The target was a peptidase inhibitor family I36 protein from an unclassified Streptomyces.

Target sequence: MSGCGPGAPTSDDYECSDEYVCLYGGHAGRGATFSTHDAVSGLRAVGFDDRARSAFNSTSEDRCLYQNENFGGEWRLVEPGETGDLTGESDRAVSSLRPEPEGGR

Starting nanobody (each chain numbered sequentially): QVQLQESGGGLVQAGGSLRVSCAASGRAYILENLAWFRQAPGKEREFLAAMFEDGAKLYGDSVRGRFTISRDYAKNSVDLQLDGLRPEDTAVYYCAALEADVAVDDPDVDFYWGQGTQVTVSS

Predicted starting complex, target first:
């Protein structure tokens, strides 16, 4: 018998269509999922503001996740193919996102 | 003025699939931002998925990986593919046209609602 019980490991569930950036409402790619391949200047309008806890960048370009609407505030870069939890000040704090602009901002 | 019409519901065995479609009988732009909900008897409406005009998508946790929202440009519809159906998926499935500035996953918001299509999953 396996070592099942309350401590059973939680598997990753990163599922993201090719050419999309996916934001997940839970850790490790779990939970409600928002996906886009364009810039989103305000996640409030799509019901996902301050909800992302993990991300998967399935595009070929760096993506910047911003704490304020309209690409403002602190930001975090997610590289092509990168999956992972958003930690620290980025956890449940993303309000906009876009492809990394020329000049790295 | 604009009327939404769901179609594609029916009876299916557990593990089966259905595709439900939402078409508008008015201005086509009403389908630019559209969500699917469902309501089982005695329960509140539950958000399932949304399709936005720029191609962005939102899926609720309970259905991700099983349901897929898509836009069919030939039919001018927004469809929801229902795979891996279970008896607990039995409900009336509604589409709703979204207004900007409102939370898309809040079933209490006053959207333009369709009439619904019944999906029944037998065990």
């Amino acid at each position: 018998m396996s070592g099942c019980g309350p401590g059973a490991p939680t598997s990753d569930d990163y599922e993201c269509s090719d050419e999309y950036v996916c934001l997940y409402g839970g850790h490790a790619g779990r939970g409600a999922t928002f996906s886009t391949h364009d810039a989103v200047s305000g996640l409030r309008a799509v019901g996902f503001d301050d909800r992302a806890r993990s991300a998967f960048n399935s595009t070929s370009e760096d993506r910047c996740l911003y704490q304020n609407e309209n690409f403002g505030g602190e930001w975090r870069l997610v590289e092509p193919g990168e999956t992972g939890d958003l930690t620290g000040e980025s956890d449940r704090a993303v309000s906009s996102l876009r492809p990394e602009p020329e000049g790295g901002r | 003025q604009v009327q939404l019409q769901e179609s594609g519901g029916g009876l299916v065995q557990a593990g089966g699939s259905l595709r439900v479609s939402c078409a508008a009988s008015g201005r086509a732009y009403i389908l630019e931002n559209l969500a699917w909900f469902r309501q089982a008897p005695g329960k509140e409406r539950e958000f399932l998925a949304a399709m936005f005009e720029d191609g962005a998508k939102l899926y609720g946790d309970s259905v991700r990986g099983r349901f897929t929202i898509s836009r069919d440009y030939a039919k001018n519809s927004v469809d929801l593919q229902l795979d891996g159906l279970r008896p607990e998926d039995t409900a009336v499935y509604y589409c709703a046209a979204l207004e900007a500035d409102v939370a898309v996953d809040d079933p209490d918001v006053d959207f333009y609602w369709g009439q619904g299509t019944q999906v029944t999953v037998s065990s």

All structures and binding outcomes were computed rather than measured.

## Mutant 1

The binder received Ala28→Gly + Ala56→Gly + Lys57→Met. Ala28 had no stable contact, Ala56 rested against target Phe34 and Thr36, and Lys57 hydrogen-bonded to target Ser35, backbone to backbone. Predicted affinity was preserved, and the starting sequence remained the working design. Met57 added contact with target Tyr20 while Gly56 only grazed the surface, so a gain may have offset a loss.

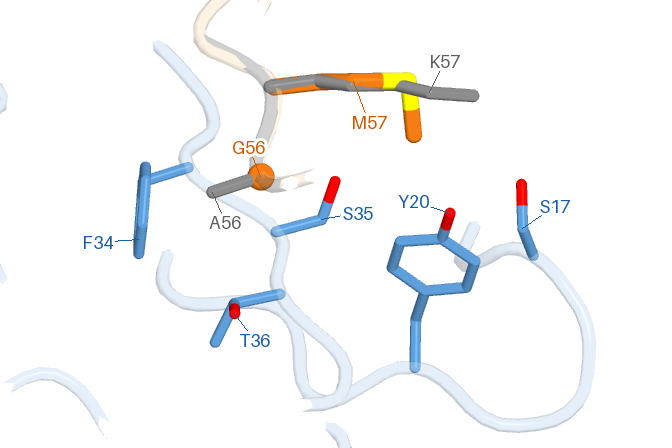
Lys57→Met and Ala56→Gly near target Tyr20, Phe34, Ser35 and Thr36, with old side chains gray, new ones orange and target residues blue. Here and below, any dashes link polar atoms that lie close in one sampled model; a bond that most other predictions lack is treated as absent in the text.

## Mutant 2

Val102→Pro replaced a CDR3 residue that brushed target Ala45. The modelled grip was far looser than before. The mutant could not be placed reliably, leaving the loss unexplained.

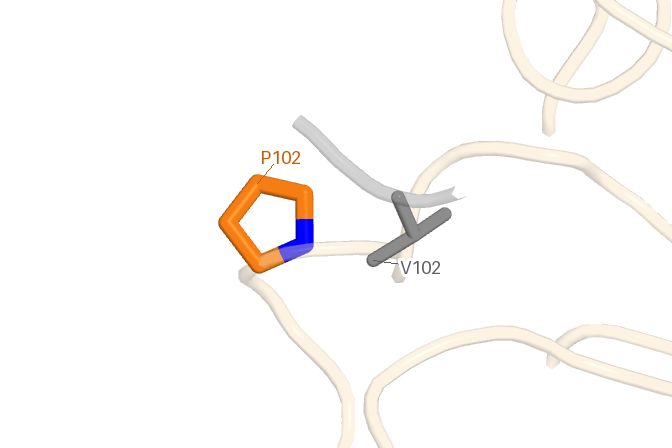
Val102→Pro, superimposed on the earlier design's pose.

## Mutant 3

Phe52→Tyr + Gly55→Ser + Val102→Leu + Val104→Thr altered CDR2 and CDR3. Phe52 had lain against target Phe34 and Val46, while the others grazed Tyr20, Ala45 and Ala45–Gly47, respectively. The mutant was predicted to engage less strongly than the working design. Its pose was uncertain, and no single substitution could be blamed.

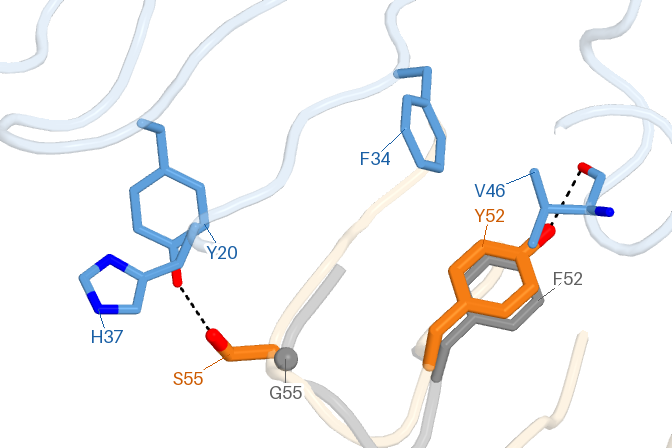
Gly55→Ser and Phe52→Tyr near target Tyr20, Phe34, His37 and Val46.

## Mutant 4

Lys57→Met alone changed the CDR2 residue whose backbone paired with target Ser35. Introducing it raised predicted affinity, and the mutant became the working design. Met57 kept the pairing and leaned on target Tyr20, although binder Phe52 lost contact with target Phe34. An uncharged, flexible thioether probably suited the aromatic ring better than lysine did.

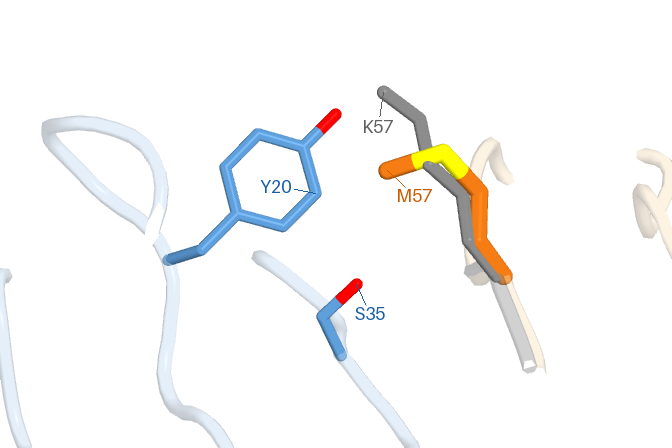
Lys57→Met with target Tyr20 and Ser35.

## Mutant 5

Tyr59→Ala shortened a CDR2 residue that shared a backbone hydrogen bond with target Thr33. Computed affinity held roughly steady, and the substitution was not adopted. The bond persisted, suggesting that the ring was dispensable.

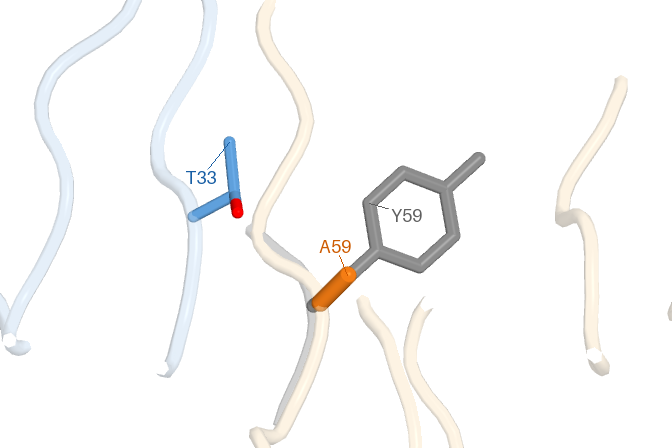
Tyr59→Ala beside target Thr33.

## Mutant 6

Ala56→Lys lengthened the CDR2 side chain facing target Phe34 and Thr36. The predicted grip was much looser. No dependable pose emerged, but a long, charged side chain may have fitted poorly where a methyl group had sat against the target strand.

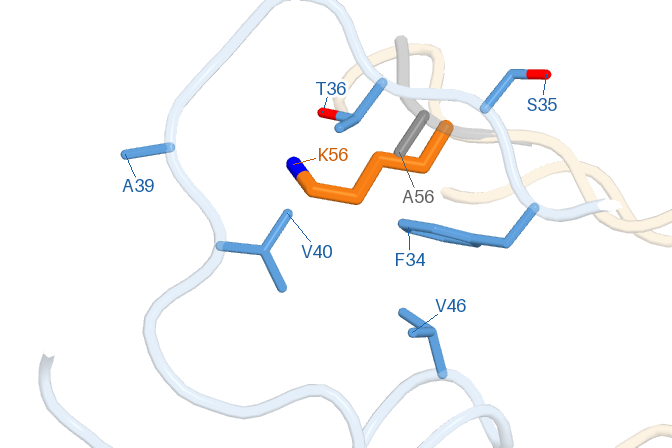
Ala56→Lys among target Phe34, Thr36, Val40 and Val46.

## Mutant 7

The substitutions were Phe52→Tyr + Ala56→Leu + Leu58→Arg + Ala103→Thr. On the target, Phe52 had touched Val46, Ala56 Phe34 and Thr36, and Leu58 Phe34 and Phe48; Ala103 had no regular partner. Modelled engagement was far weaker than the working design's, and the pose was unresolved. Bulk at 56 or charge against the aromatic rings at 58 were plausible causes that this mutant could not separate.

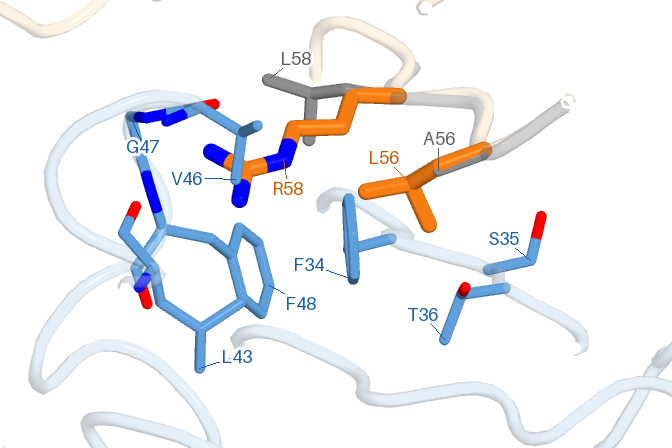
Leu58→Arg and Ala56→Leu, overlaid on the earlier pose near target Phe34, Thr36 and Phe48.

## Mutant 8

Val102→Asn + Val104→Met + Asp105→Ser replaced CDR3 residues that, in the working design, skimmed target Ala45, Val46 and Gly47, respectively. The set left expected affinity about the same and was not retained. Met104 settled against Val46 while Asn102 and Ser105 made no lasting contact, so small effects may have cancelled.

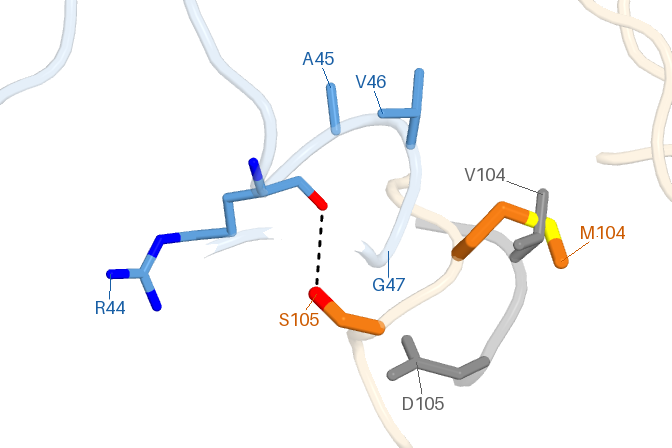
Val104→Met and Asp105→Ser near target Arg44, Ala45, Val46 and Gly47.

## Mutant 9

Asp105→Glu extended an acidic residue that had paired with target Arg51 in the starting design but now only brushed Gly47. Predicted affinity was essentially unchanged, and the working design stood. Glu105 restored the salt bridge, presumably through its longer reach, but this alone brought no evident benefit.

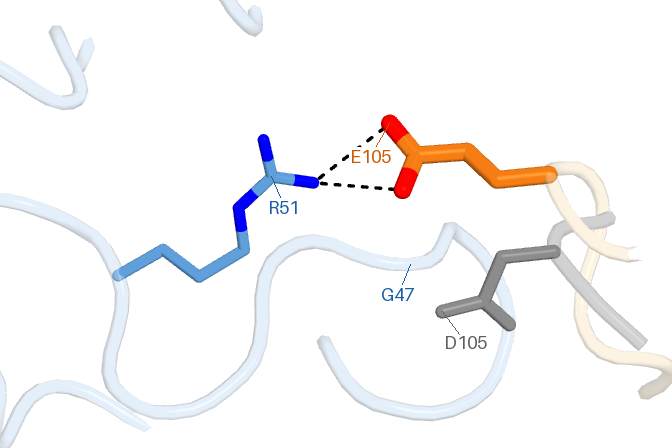
Asp105→Glu with target Gly47 and Arg51.

## Mutant 10

Ile30→Ser + Tyr59→Ala + Asp105→Glu were combined. Ile30 in CDR1 had no stable contact, Tyr59 bonded to the backbone of target Thr33, and Asp105 grazed target Gly47. The modelled grip was tighter than before, and all three entered the working design.

Ala59 kept the backbone bond, Glu105 bridged to target Arg51, and binder Met57 gained packing against target Ser35. Ser30 found no partner. Because the substitutions at 59 and 105 had each been neutral alone, the gain may have come from Ser30 or from the combination.

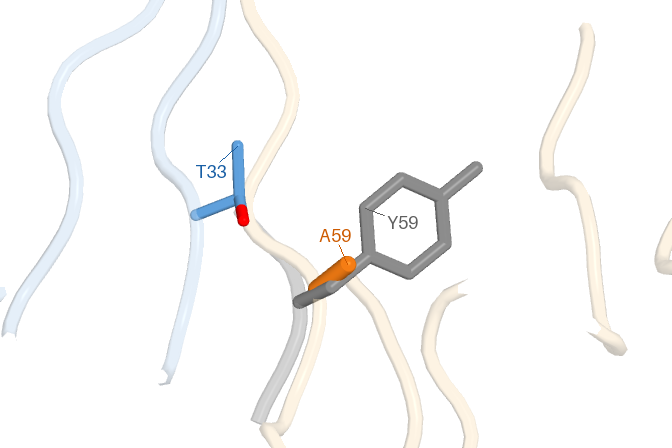
Tyr59→Ala next to target Thr33.

## Mutant 11

Ala56→Ile + Ala59→Tyr + Ala103→Ser replaced alanines that respectively touched target Phe34 and Thr36, bonded to target Thr33, and lacked a consistent contact. The mutant was predicted to engage far less strongly than the working design and had no reliable pose. Crowding by the branched Ile56 was a likely contributor, though it was not tested alone.

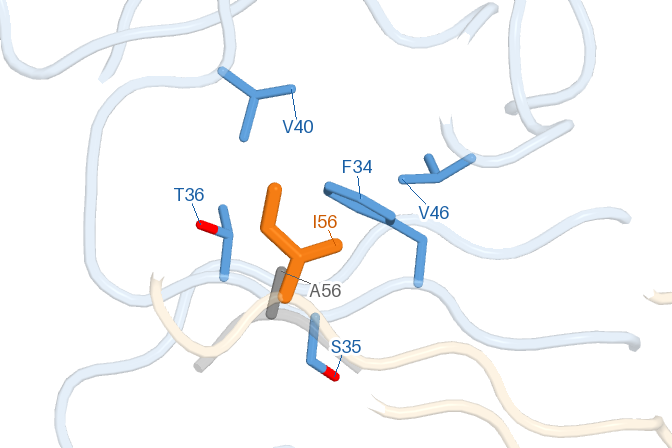
Ala56→Ile among target Phe34, Thr36, Val40 and Val46.

## Mutant 12

Met57→Leu exchanged the side chain lying against target Tyr20 and Ser35. Introducing it lowered computed affinity. Leu57 kept the backbone bond but lost both packing contacts, suggesting that methionine's unbranched reach mattered more than hydrophobicity alone.

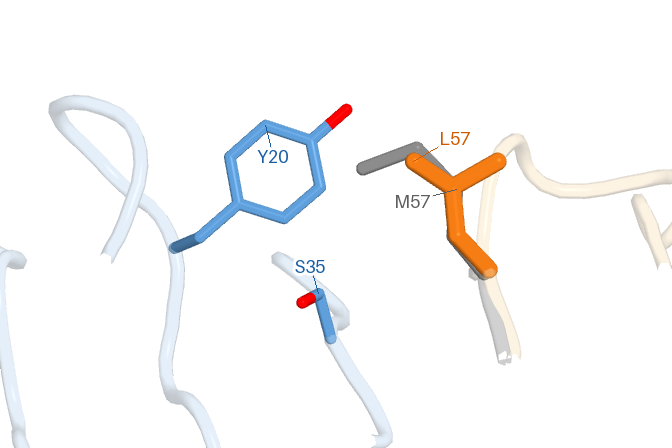
Met57→Leu with target Tyr20 and Ser35.

## Mutant 13

Ala56→Leu alone enlarged the residue seated on target Phe34 and Thr36. Predicted affinity fell sharply, and no trustworthy pose was found. Since uncharged leucine fared as badly as lysine, bulk seemed a better explanation than charge.

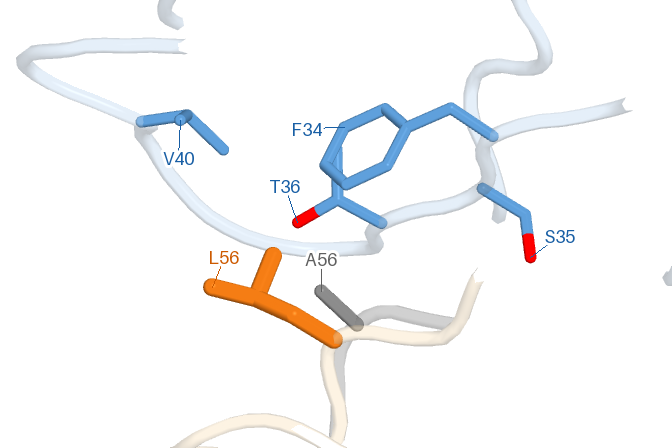
Ala56→Leu near target Phe34, Ser35, Thr36 and Val40.

## Mutant 14

The binder received Asp54→Ser + Asp101→Thr + Val102→Pro + Phe111→Asp. Asp54 had skimmed target His37, Asp38 and Ala39, Asp101 and Val102 had grazed target Ala45, and Phe111 had no lasting contact. The predicted grip tightened, and this became the working design.

Pro102 rested against target Arg44, Ser54 and Thr101 lightly touched Asp38 and Ala45, respectively, and Asp111 stayed unengaged. The proline contact or reduced charge repulsion near Asp38 may have helped, but neither was isolated. Proline alone had been very damaging in the starting design, so its effect apparently depended on the surrounding sequence.

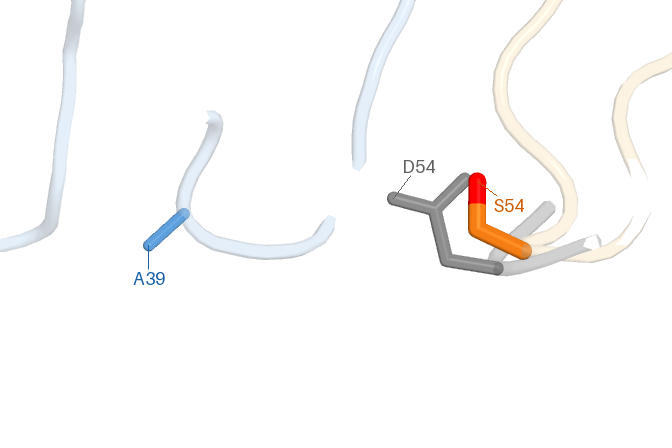
Asp54→Ser beside target Ala39.

## Mutant 15

In Leu34→Ile + Glu53→Trp + Ala59→Tyr + Leu98→Phe, only Ala59 among the replaced binder residues had a stable contact, its backbone bond to target Thr33. Modelled engagement was far weaker than the working design's. Tyr59 kept that bond and added packing, and binder Thr101 gained a backbone bond to target Ala45, but binder Val104 lost its hold on target Val46. These shifts did not account for so large a drop.

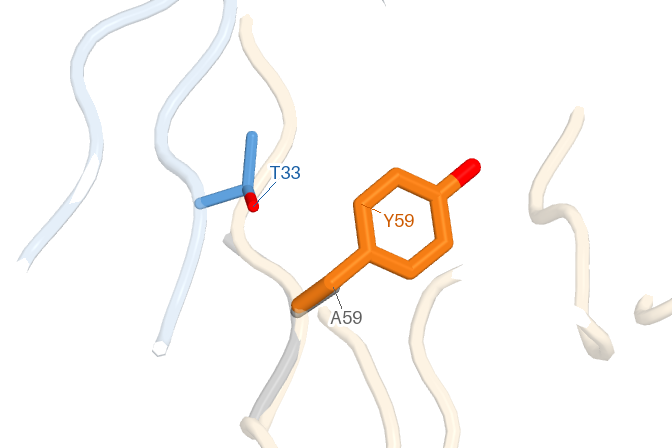
Ala59→Tyr beside target Thr33.

## Mutant 16

Tyr29→Ala removed a CDR1 ring with no consistent target contact. It kept predicted affinity about level and was not carried forward. Ala29 was equally unengaged, as expected for a position outside the interface.

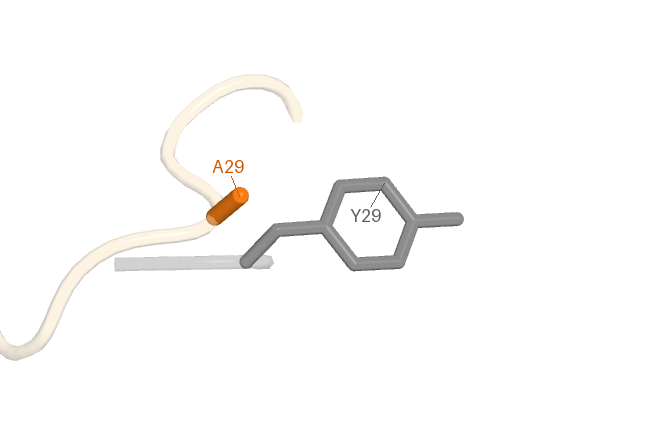
Tyr29→Ala, with the earlier binder superimposed on the new pose.

## Mutant 17

Glu105→Pro replaced the salt-bridge partner of target Arg51. With this substitution, computed affinity declined. The bridge disappeared, as did the contact between binder Val104 and target Val46. Serine had been tolerated here in an earlier combination, so proline may have distorted the loop besides removing the charge.

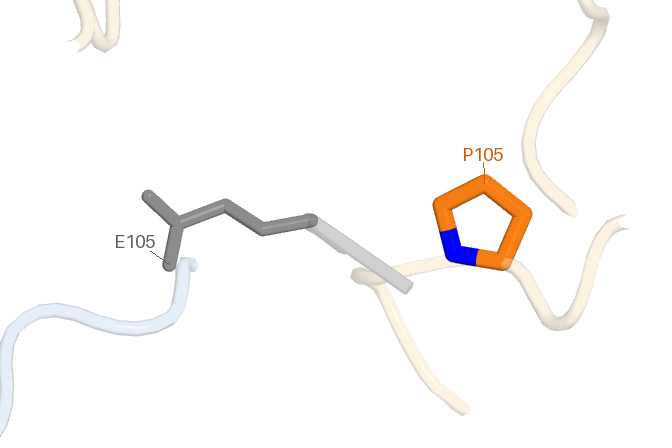
Glu105→Pro, with the earlier binder overlaid on the new pose.

## Mutant 18

Ala56→Asn + Glu99→Lys + Asp110→Lys changed the residue against target Phe34 and Thr36 and two CDR3 acids without stable contacts. The predicted grip was no tighter or looser, and the working design stood. Asn56 kept the packing and hydrogen-bonded to Thr36, the lysines found no partners, and binder Val104 slipped off target Val46. Asparagine's compact, polar amide may have fitted where bulkier groups had not.

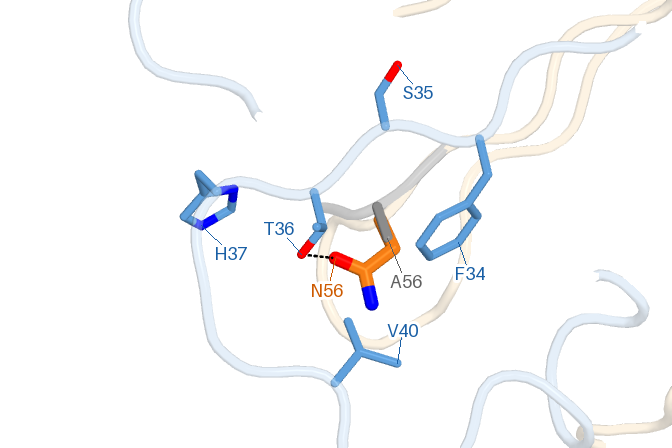
Ala56→Asn near target Phe34, Ser35, Thr36 and His37.

## Final design and target preferences

Mutant 14 was the best design overall: QVQLQESGGGLVQAGGSLRVSCAASGRAYSLENLAWFRQAPGKEREFLAAMFESGAMLAGDSVRGRFTISRDYAKNSVDLQLDGLRPEDTAVYYCAALEATPAVEDPDVDDYWGQGTQVTVSS

It carried Ile30→Ser + Asp54→Ser + Lys57→Met + Tyr59→Ala + Asp101→Thr + Val102→Pro + Asp105→Glu + Phe111→Asp. It was predicted to bind far better than the starting nanobody, with moderate confidence in the modelled interface.

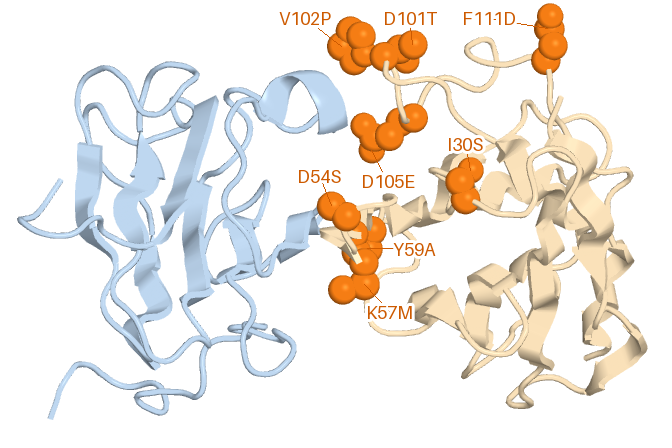
The final complex, with the target pale blue, the binder pale orange and substituted side chains as orange spheres.

The predictions favored a CDR2 paired with the target's Thr33–Thr36 strand through the backbones of residues 57 and 59. Methionine at 57 reached target Tyr20, alanine sufficed at 59, and position 56 suited a small residue, with asparagine tolerated in combination. Hydrophobic Phe52 and Leu58 covered target Val46, Phe34 and Phe48.

In the framework, Asp61 touched target Gly31, while Arg64 formed a salt bridge with target Asp13 and hydrogen bonds to Asp13, Gly29, Gly31 and Thr33. Neither position was varied. In CDR3, the favored design set Pro102 against target Arg44, nonpolar Val104 against Val46 and acidic Glu105 against Arg51.

The predictions disfavored lysine or leucine at 56 (and probably isoleucine), leucine at 57, proline at 105, and proline at 102 as a lone change to the starting sequence.